Designing a minibinder against Legionella YceD

The target is the large ribosomal RNA subunit accumulation protein YceD from Legionella, possibly a single domain of it.

Target sequence: MQINLRKAVNQGPQHLSLTLTERLPYYIEPPVHLECGYAVERKDNYYLVNLNVRGDLTITCQRCLKPFAHAYANHLELAVCGSEEAAEKLLTTYEAIVALDNQIDLEGLITDELHLYSPQSHEDPNECDPEIAAYIHAERQ

Starting minibinder, 84 residues: NNNPPYSIDFRLQAVEGILAQLEENPDVSEEDLEEIRERYAIAREKAEEAAGGDEVAQVKARFEFRKFARLAREIQQKVEEQQQ

Predicted starting complex, target first:
Amino acid sequence: MQINLRKAVNQGPQHLSLTLTERLPYYIEPPVHLECGYAVERKDNYYLVNLNVRGDLTITCQRCLKPFAHAYANHLELAVCGSEEAAEKLLTTYEAIVALDNQIDLEGLITDELHLYSPQSHEDPNECDPEIAAYIHAERQ
Amino acid sequence: NNNPPYSIDFRLQAVEGILAQLEENPDVSEEDLEEIRERYAIAREKAEEAAGGDEVAQVKARFEFRKFARLAREIQQKVEEQQQ
Repeated sequence: MQINLRKAVNQGPQHLSLTLTERLPYYIEPPVHLECGYAVERKDNYYLVNLNVRGDLTITCQRCLKPFAHAYANHLELAVCGSEEAAEKLLTTYEAIVALDNQIDLEGLITDELHLYSPQSHEDPNECDPEIAAYIHAERQ
Repeated sequence: NNNPPYSIDFRLQAVEGILAQLEENPDVSEEDLEEIRERYAIAREKAEEAAGGDEVAQVKARFEFRKFARLAREIQQKVEEQQQ
């Protein structure tokens, strides 16, 4: 899904629902249903994007292989600019990305965030079955 | 807004897992592997520079992690298109 940043500035805060089935982390069970809120602000030489994404994930624990529910919630503030040179100047203040033609691939951006921000195992190790975890470690050898 | 911050180490671990999967996939071209290995090397270097807690260094590392993740997604898309 492509978002035109100039239009988004004029539209104000936006909400949408996404269903992701492809290119997910292998430990996340498809489909993934997400509620997304974003807003875009025009600055002098960049757009400032605030993105909030939330949803319930089913994750296969990579330690014990039992599925668990994860309440995913992520807030992302990005400066979107037209060149690597501009992005490098912004990195003193913001996480920046380069996008041509004032477009961002919102679905792609959210998919990338799932790869970077989703846990691969139970956050509390005591929720793992110790017998299953020991068995899995032995087989990986 | 309410999400606890993820550390540079957490993101580096995620990136290393993605790289390992691409390395093991026989449908990924050697050209794409060379490109993503290069992106990984840059991301790792920035993560090491950020290890001392410098805020700007951490932002630069996150910038490189995002570029890695985007390239990984593009490679996965190529592979899926070839299988159709």

The site on the target mixes acidic residues (Glu84, Glu95, Asp105, Asp112, Glu113) with hydrophobic ones (Leu91, Ala96, Ile97, Leu116), beside a loop carrying Tyr117. The binder lays helix 3 across the mixed surface, while its helix 1 and N-terminal loop meet the region around target Tyr117.

All structures and binding effects here are computed, not measured. Each variant is made from, and compared with, the working design, meaning the best one so far.

1. Introducing Arg62→His + Ala69→Glu is predicted to lower binding sharply. In the working design, binder Arg62 forms a salt bridge with target Glu95, and binder Ala69 sits against target Asp112 and Leu116. The variant cannot be placed reliably on the target. Plausibly histidine gives up the charge pair while glutamate crowds an acid, but the two effects cannot be separated.

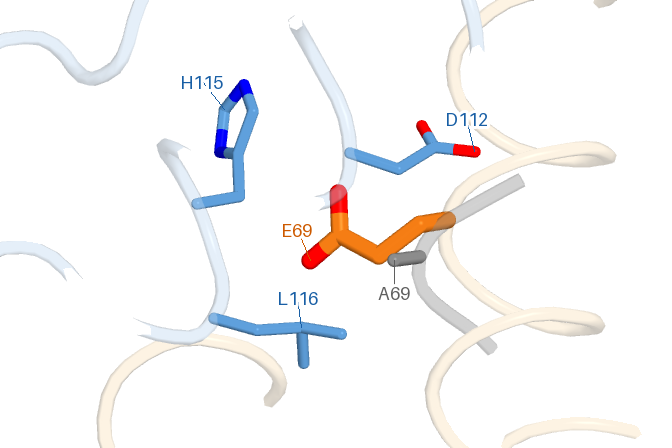
Ala69→Glu near target Asp112, His115 and Leu116, with the old side chain gray, the new one orange and target residues blue. Only one of the repeated predictions is pictured each time, with dashes for its possible hydrogen bonds; the text goes by what most predictions agree on, which may be fewer bonds.

2. For Arg66→His, the predicted binding outlook is strongly negative. Binder Arg66, on helix 3, bridges target Glu95 and Glu113 and lies against Leu76, Leu78, Ile97 and Leu109. Histidine reaches only target Ile97 and Glu113, hydrogen bonding to the latter. A short, mostly neutral ring apparently cannot replace a long cation, even though new hydrogen bonds appear elsewhere.

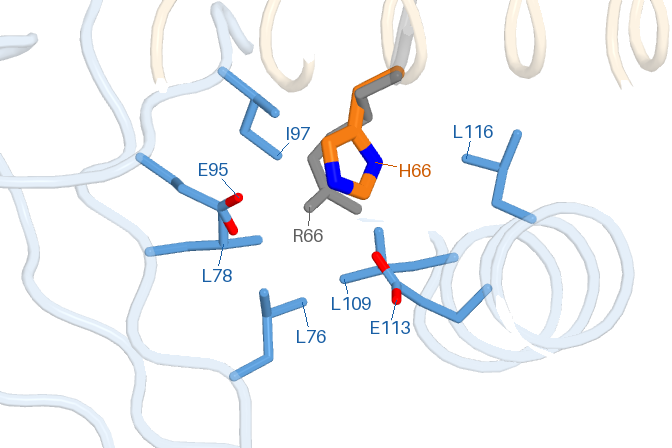
Arg66→His with target Glu95, Ile97, Glu113 and nearby leucines.

3. Introduce Arg66→Met + Arg73→Ile and what you get is a steep decline in predicted binding. Binder Arg73, two turns along from Arg66, normally pairs with target Asp105 and Asp112. No dependable complex emerges, perhaps because both replacements offer only nonpolar surface to acidic partners.

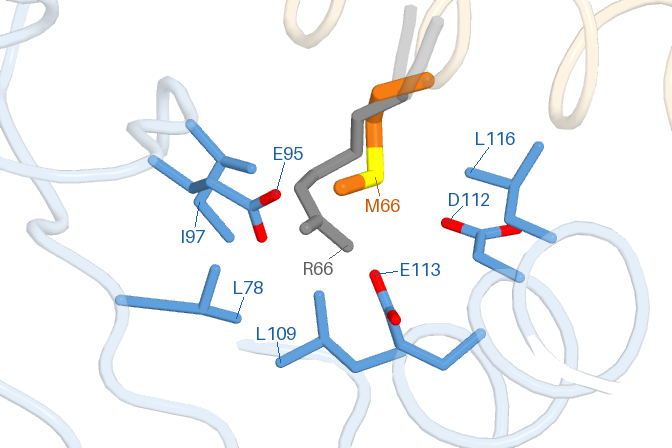
Arg66→Met with target Glu95, Ile97, Asp112 and Glu113.

4. Introducing Arg66→Glu + Arg73→Lys is expected to weaken binding greatly. Lysine keeps the positive charge at binder position 73, whereas glutamate reverses the one facing target Glu95 and Glu113. Repulsion is a reasonable suspect, although the binder's placement is uncertain and this pair isolates neither substitution.

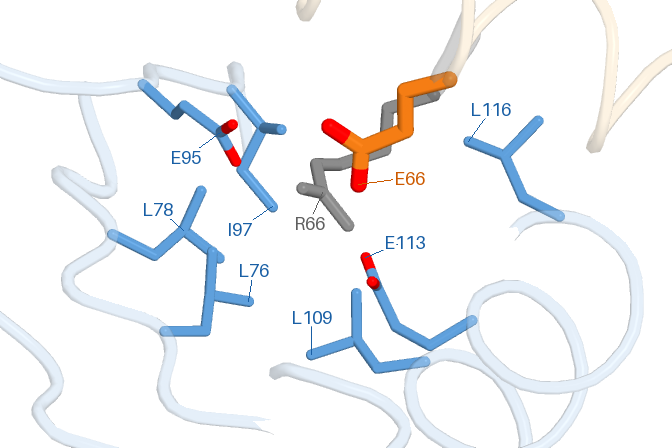
Arg66→Glu with target Leu76, Leu78, Glu95 and Glu113.

5. For Phe63→Trp + Glu80→His, the computed outlook for binding is negative. Binder Phe63 rests on target Ala87, Leu91 and Ala96; the bulkier tryptophan leaves Ala96 and meets Glu84 and Glu88. Late in helix 3, histidine trades a salt bridge with target Arg23 for a hydrogen bond to Glu22. Either the shifted ring or the lost charge pair could be responsible.

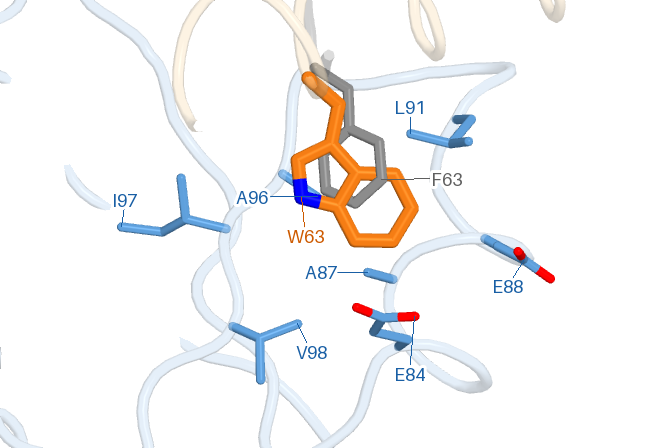
Phe63→Trp with target Glu84, Ala87, Glu88, Leu91 and Ala96.

6. Introduce Arg66→Glu alone and the result is a large fall in predicted binding. Again the model finds no trustworthy arrangement. This substitution is therefore damaging without any change at binder position 73, probably because it puts an acid where target Glu95 and Glu113 had a positive partner.

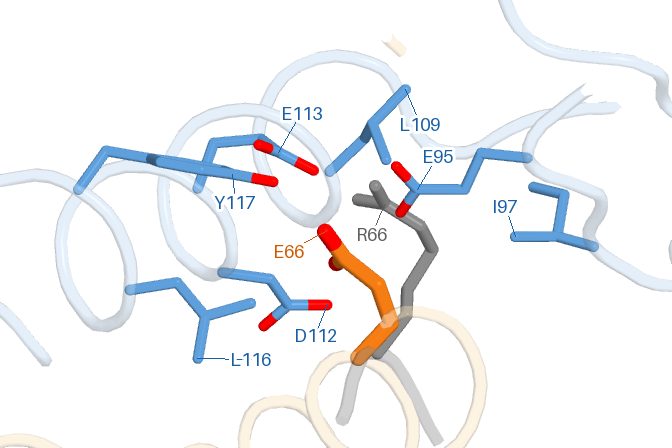
Arg66→Glu with target Glu95, Asp112, Glu113 and Tyr117.

7. Introducing Arg66→Tyr is predicted to reduce binding severely. The complex is too uncertain for its contacts to be read. Tyrosine is large but cannot form the salt bridges to target Glu95 and Glu113, which suggests that bulk is not enough here.

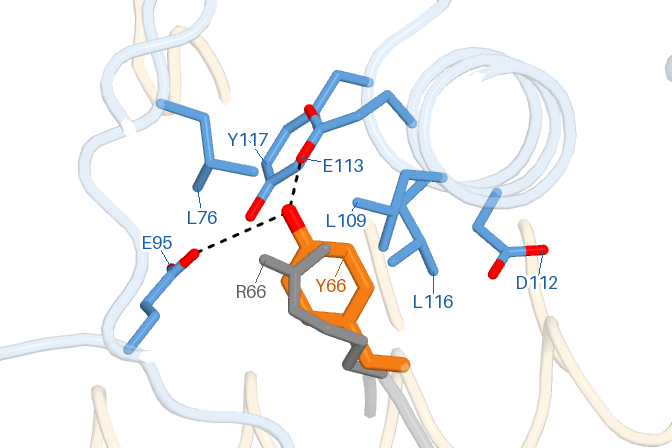
Arg66→Tyr with target Glu95, Leu109, Glu113 and Leu116.

8. For Asn3→Leu + Lys60→Tyr, the modelled binding outlook is negative. Binder position 3, in the N-terminal loop, makes no lasting target contact with either side chain, and position 60 on helix 3 leans on target Leu91 before and after. The contacts do not explain the loss.

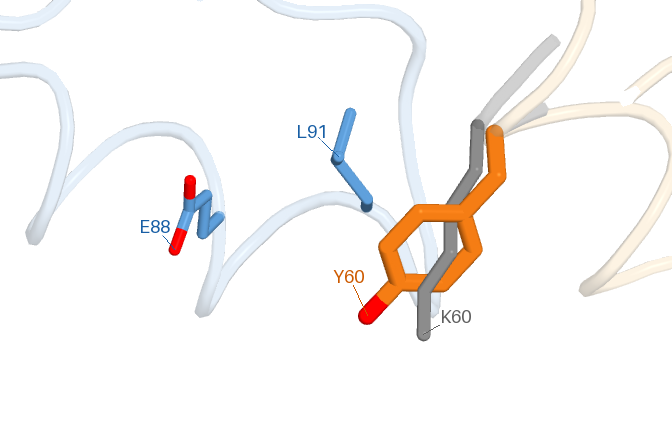
Lys60→Tyr with target Glu88 and Leu91.

9. Introduce Arg70→Gln + Gln76→Asn and you get essentially no shift in predicted binding. Both helix 3 residues are peripheral: binder Arg70 grazes target Val98 and Asp112, and binder Gln76 grazes target Arg23 and His115. Of these, only the light touch on Asp112 remains, at little apparent cost. The starting sequence stays the working design.

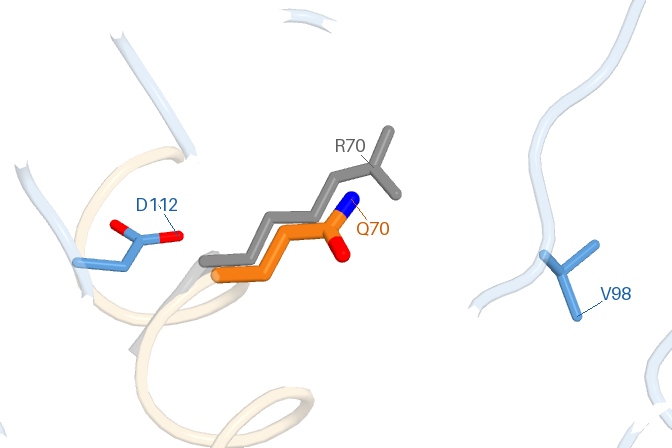
Arg70→Gln with target Val98 and Asp112.

10. Introducing Pro5→Tyr + Arg70→Lys is predicted to raise binding. Binder Pro5 has no stable partner, whereas tyrosine just reaches target His70 and Glu123. Binder Lys70 still brushes target Asp112. The aromatic ring may extend the interface along the loop, but the contacts are faint and neither substitution can take sole credit. Both enter the working design.

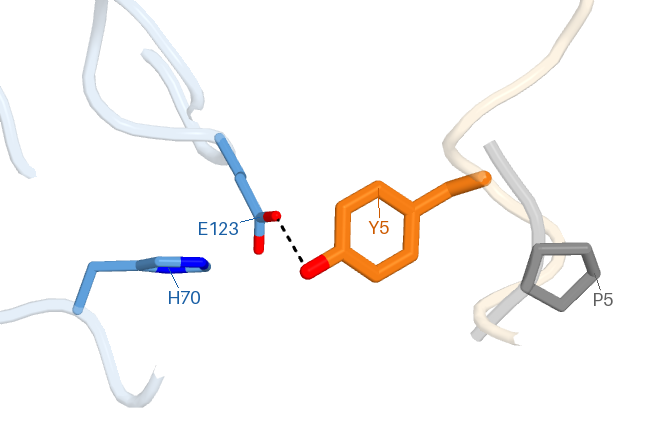
Pro5→Tyr with target His70 and Glu123, the old binder superimposed on the new pose.

11. For Arg66→Tyr on this new background, the predicted outlook is strongly negative. This time contacts can be read: tyrosine lies against target Ile97, Glu113 and Leu116 and hydrogen bonds to Glu113. Arginine's salt bridges to target Glu95 and Glu113 are gone. As with histidine, a hydrogen bond seems a poor exchange for charge pairing.

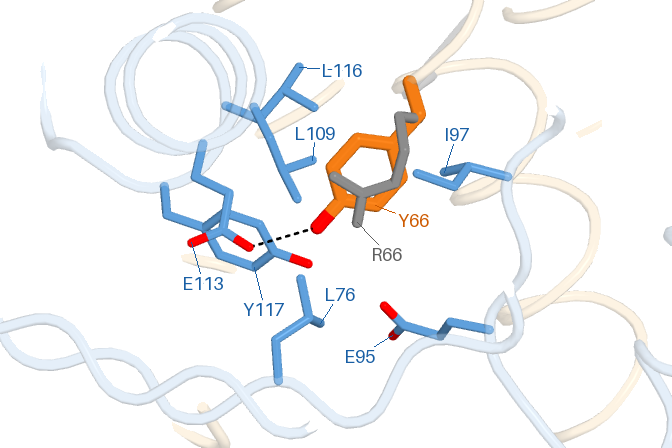
Arg66→Tyr with target Glu95, Ile97, Glu113 and Leu116.

12. Introduce Val59→Ala + Ala69→Pro and what follows is a decline in computed binding. Binder Ala59 keeps valine's contact with target Leu91 but loses Glu95. Binder Pro69 adds target His115 to Asp112 and Leu116, yet binder Val56, Lys60 and Arg62 lose packing contacts. Proline lacks the backbone NH that a helix uses and may distort helix 3, though its effect is not isolated.

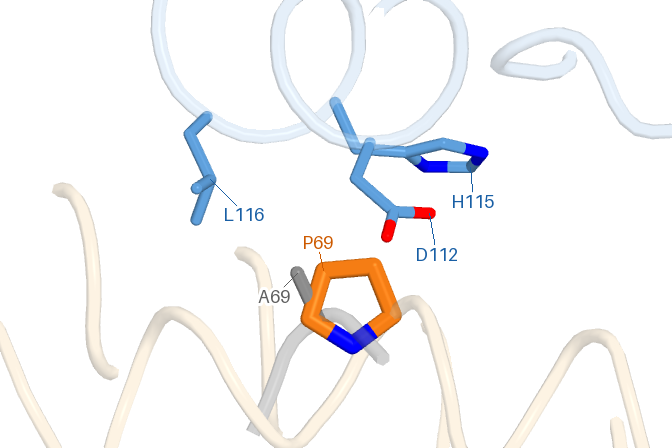
Ala69→Pro with target Asp112, His115 and Leu116.

13. Introducing Phe63→Tyr + Lys70→Arg is expected to leave binding about where it is. Tyrosine preserves the ring's seat on target Ala87, Leu91 and Ala96 and hydrogen bonds to Glu84. The restored arginine bonds to the backbone of target Val98. These polar bonds may only repay the cost of displacing water, and neither substitution is kept.

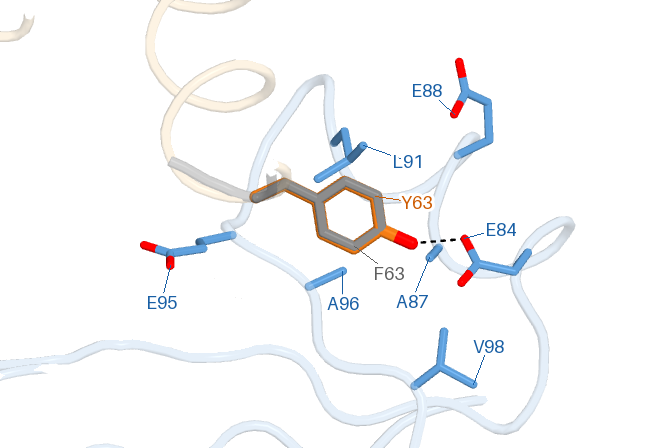
Phe63→Tyr with target Glu84, Ala87, Leu91 and Ala96.

14. For Arg11→Gln, the predicted binding outlook is positive. On helix 1, binder Arg11 lies against target Tyr117 and hydrogen bonds to it. Glutamine instead contacts target Leu116 and bonds to its backbone, while binder Phe63 gains target Val98. Some contacts elsewhere lapse, but the shorter, neutral side chain seems to seat the binder better. Gln11 is carried forward.

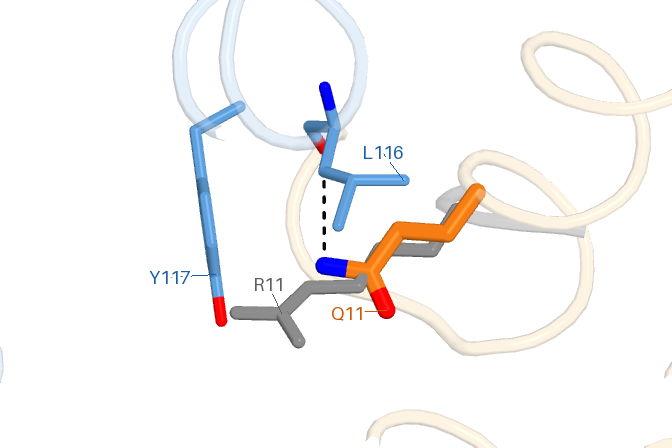
Arg11→Gln with target Leu116 and Tyr117.

15. Introduce Glu34→Ala and you see no real change in predicted binding. Binder position 34 lies on helix 2, where neither side chain holds a contact with the target, so indifference is unsurprising. The working design keeps glutamate.

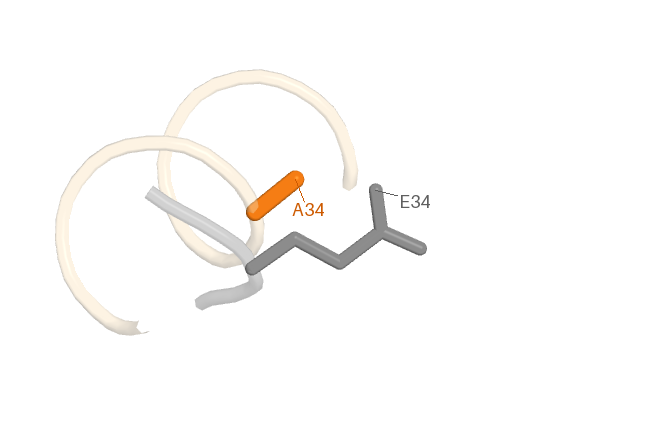
Glu34→Ala, with no target residue near enough to draw.

16. Introducing Arg62→Leu + Phe65→Pro is predicted to lower binding drastically. Leucine loses the salt bridge to target Glu95 and finds no other partner, and proline only skims target Leu116, where phenylalanine made firm contact. Binder Val56, Val59 and Phe63 also shed contacts. Lost charge, lost aromatic surface and a disturbed helix 3 could all contribute.

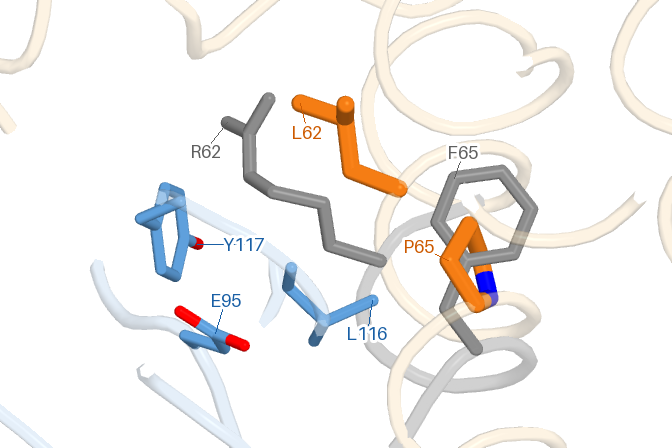
Arg62→Leu + Phe65→Pro with target Glu95, Leu116 and Tyr117.

17. For Val59→Glu + Arg62→Lys, the computed binding outlook is negative. Binder Glu59 still meets target Leu91 but brings a negative charge close to Glu95. Binder Lys62, although positive, hardly reaches that same acid and does not reproduce arginine's salt bridge. Both changes plausibly worsen the electrostatics around target Glu95.

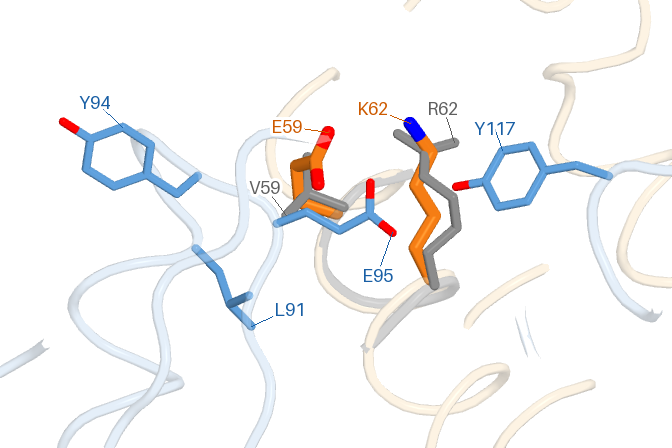
Val59→Glu + Arg62→Lys with target Leu91, Tyr94, Glu95 and Tyr117.

18. Introduce Ile18→Gln + Glu80→Tyr and predicted binding stays about the same. On helix 1, glutamine touches target His115 as isoleucine did. Tyrosine at binder position 80 removes both an attraction to target Arg23 and a repulsion from Glu22, which may roughly cancel. Neither substitution is adopted.

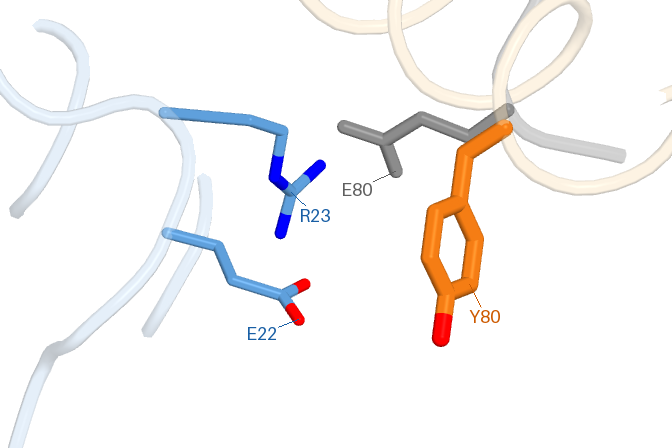
Glu80→Tyr with target Glu22 and Arg23.

19. Introducing Asn3→Pro + Val59→Ala is predicted to strengthen binding. Binder Asn3 only brushes target Glu123, whereas proline rests on Tyr117. Nearby, binder Tyr5 gains a hydrogen bond to target His70 and contact with Tyr117 and Ser118. Binder Ala59 again keeps target Leu91 and loses Glu95. Proline may stiffen the loop in a useful shape, though alanine's share is unknown. Both are kept.

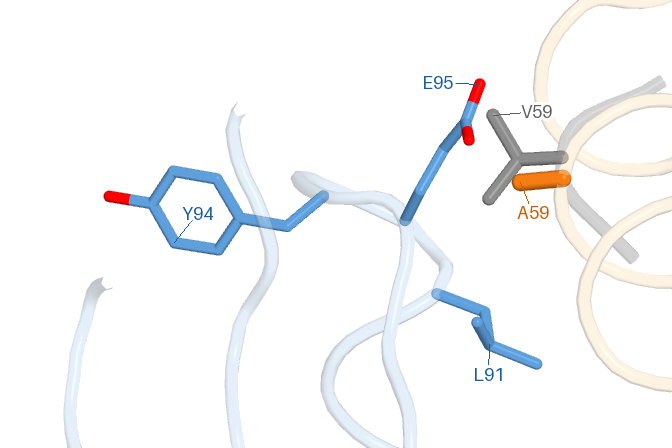
Val59→Ala with target Leu91, Tyr94 and Glu95.

The best design overall is variant 19, which carries Asn3→Pro + Pro5→Tyr + Arg11→Gln + Val59→Ala + Arg70→Lys. Its interface is modelled with confidence, and it is predicted to bind far better than the starting design.

Final sequence: NNPPYYSIDFQLQAVEGILAQLEENPDVSEEDLEEIRERYAIAREKAEEAAGGDEVAQAKARFEFRKFAKLAREIQQKVEEQQQ

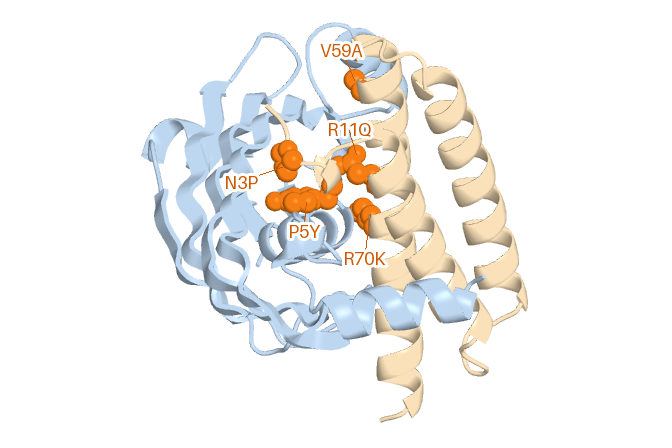
The whole final complex, with the target pale blue, the binder pale orange and side chains that differ from the start as orange spheres.

Against this target, the predictions favor a helix 3 that answers the acidic surface with long, positive side chains. The clearest case is binder Arg66, between target Glu95 and Glu113: histidine, glutamate and tyrosine each bring a large predicted loss. Binder Arg62, facing target Glu95, and binder Arg73, facing target Asp105 and Asp112, also look worth keeping, although they are changed only in pairs. Among these charges, the favored binder has Phe63 on the patch around target Leu91, a small nonpolar residue at 59, Phe65 against target Leu116, and alanine at 69. Tyrosine appears tolerable at binder position 63, while tryptophan is doubtful.

Toward the binder's N-terminus, the predictions favor Gln11, bonded to the backbone of target Leu116, and a loop with Pro3 and Tyr5 lying against target Tyr117. Of these, only the glutamine is shown to help on its own. Binder positions 18, 34, 70, 76 and 80 seem more permissive. The changes to avoid are replacing Arg66 and, on the weaker evidence of paired substitutions, placing acids near target Glu95 or Asp112 or putting proline inside helix 3.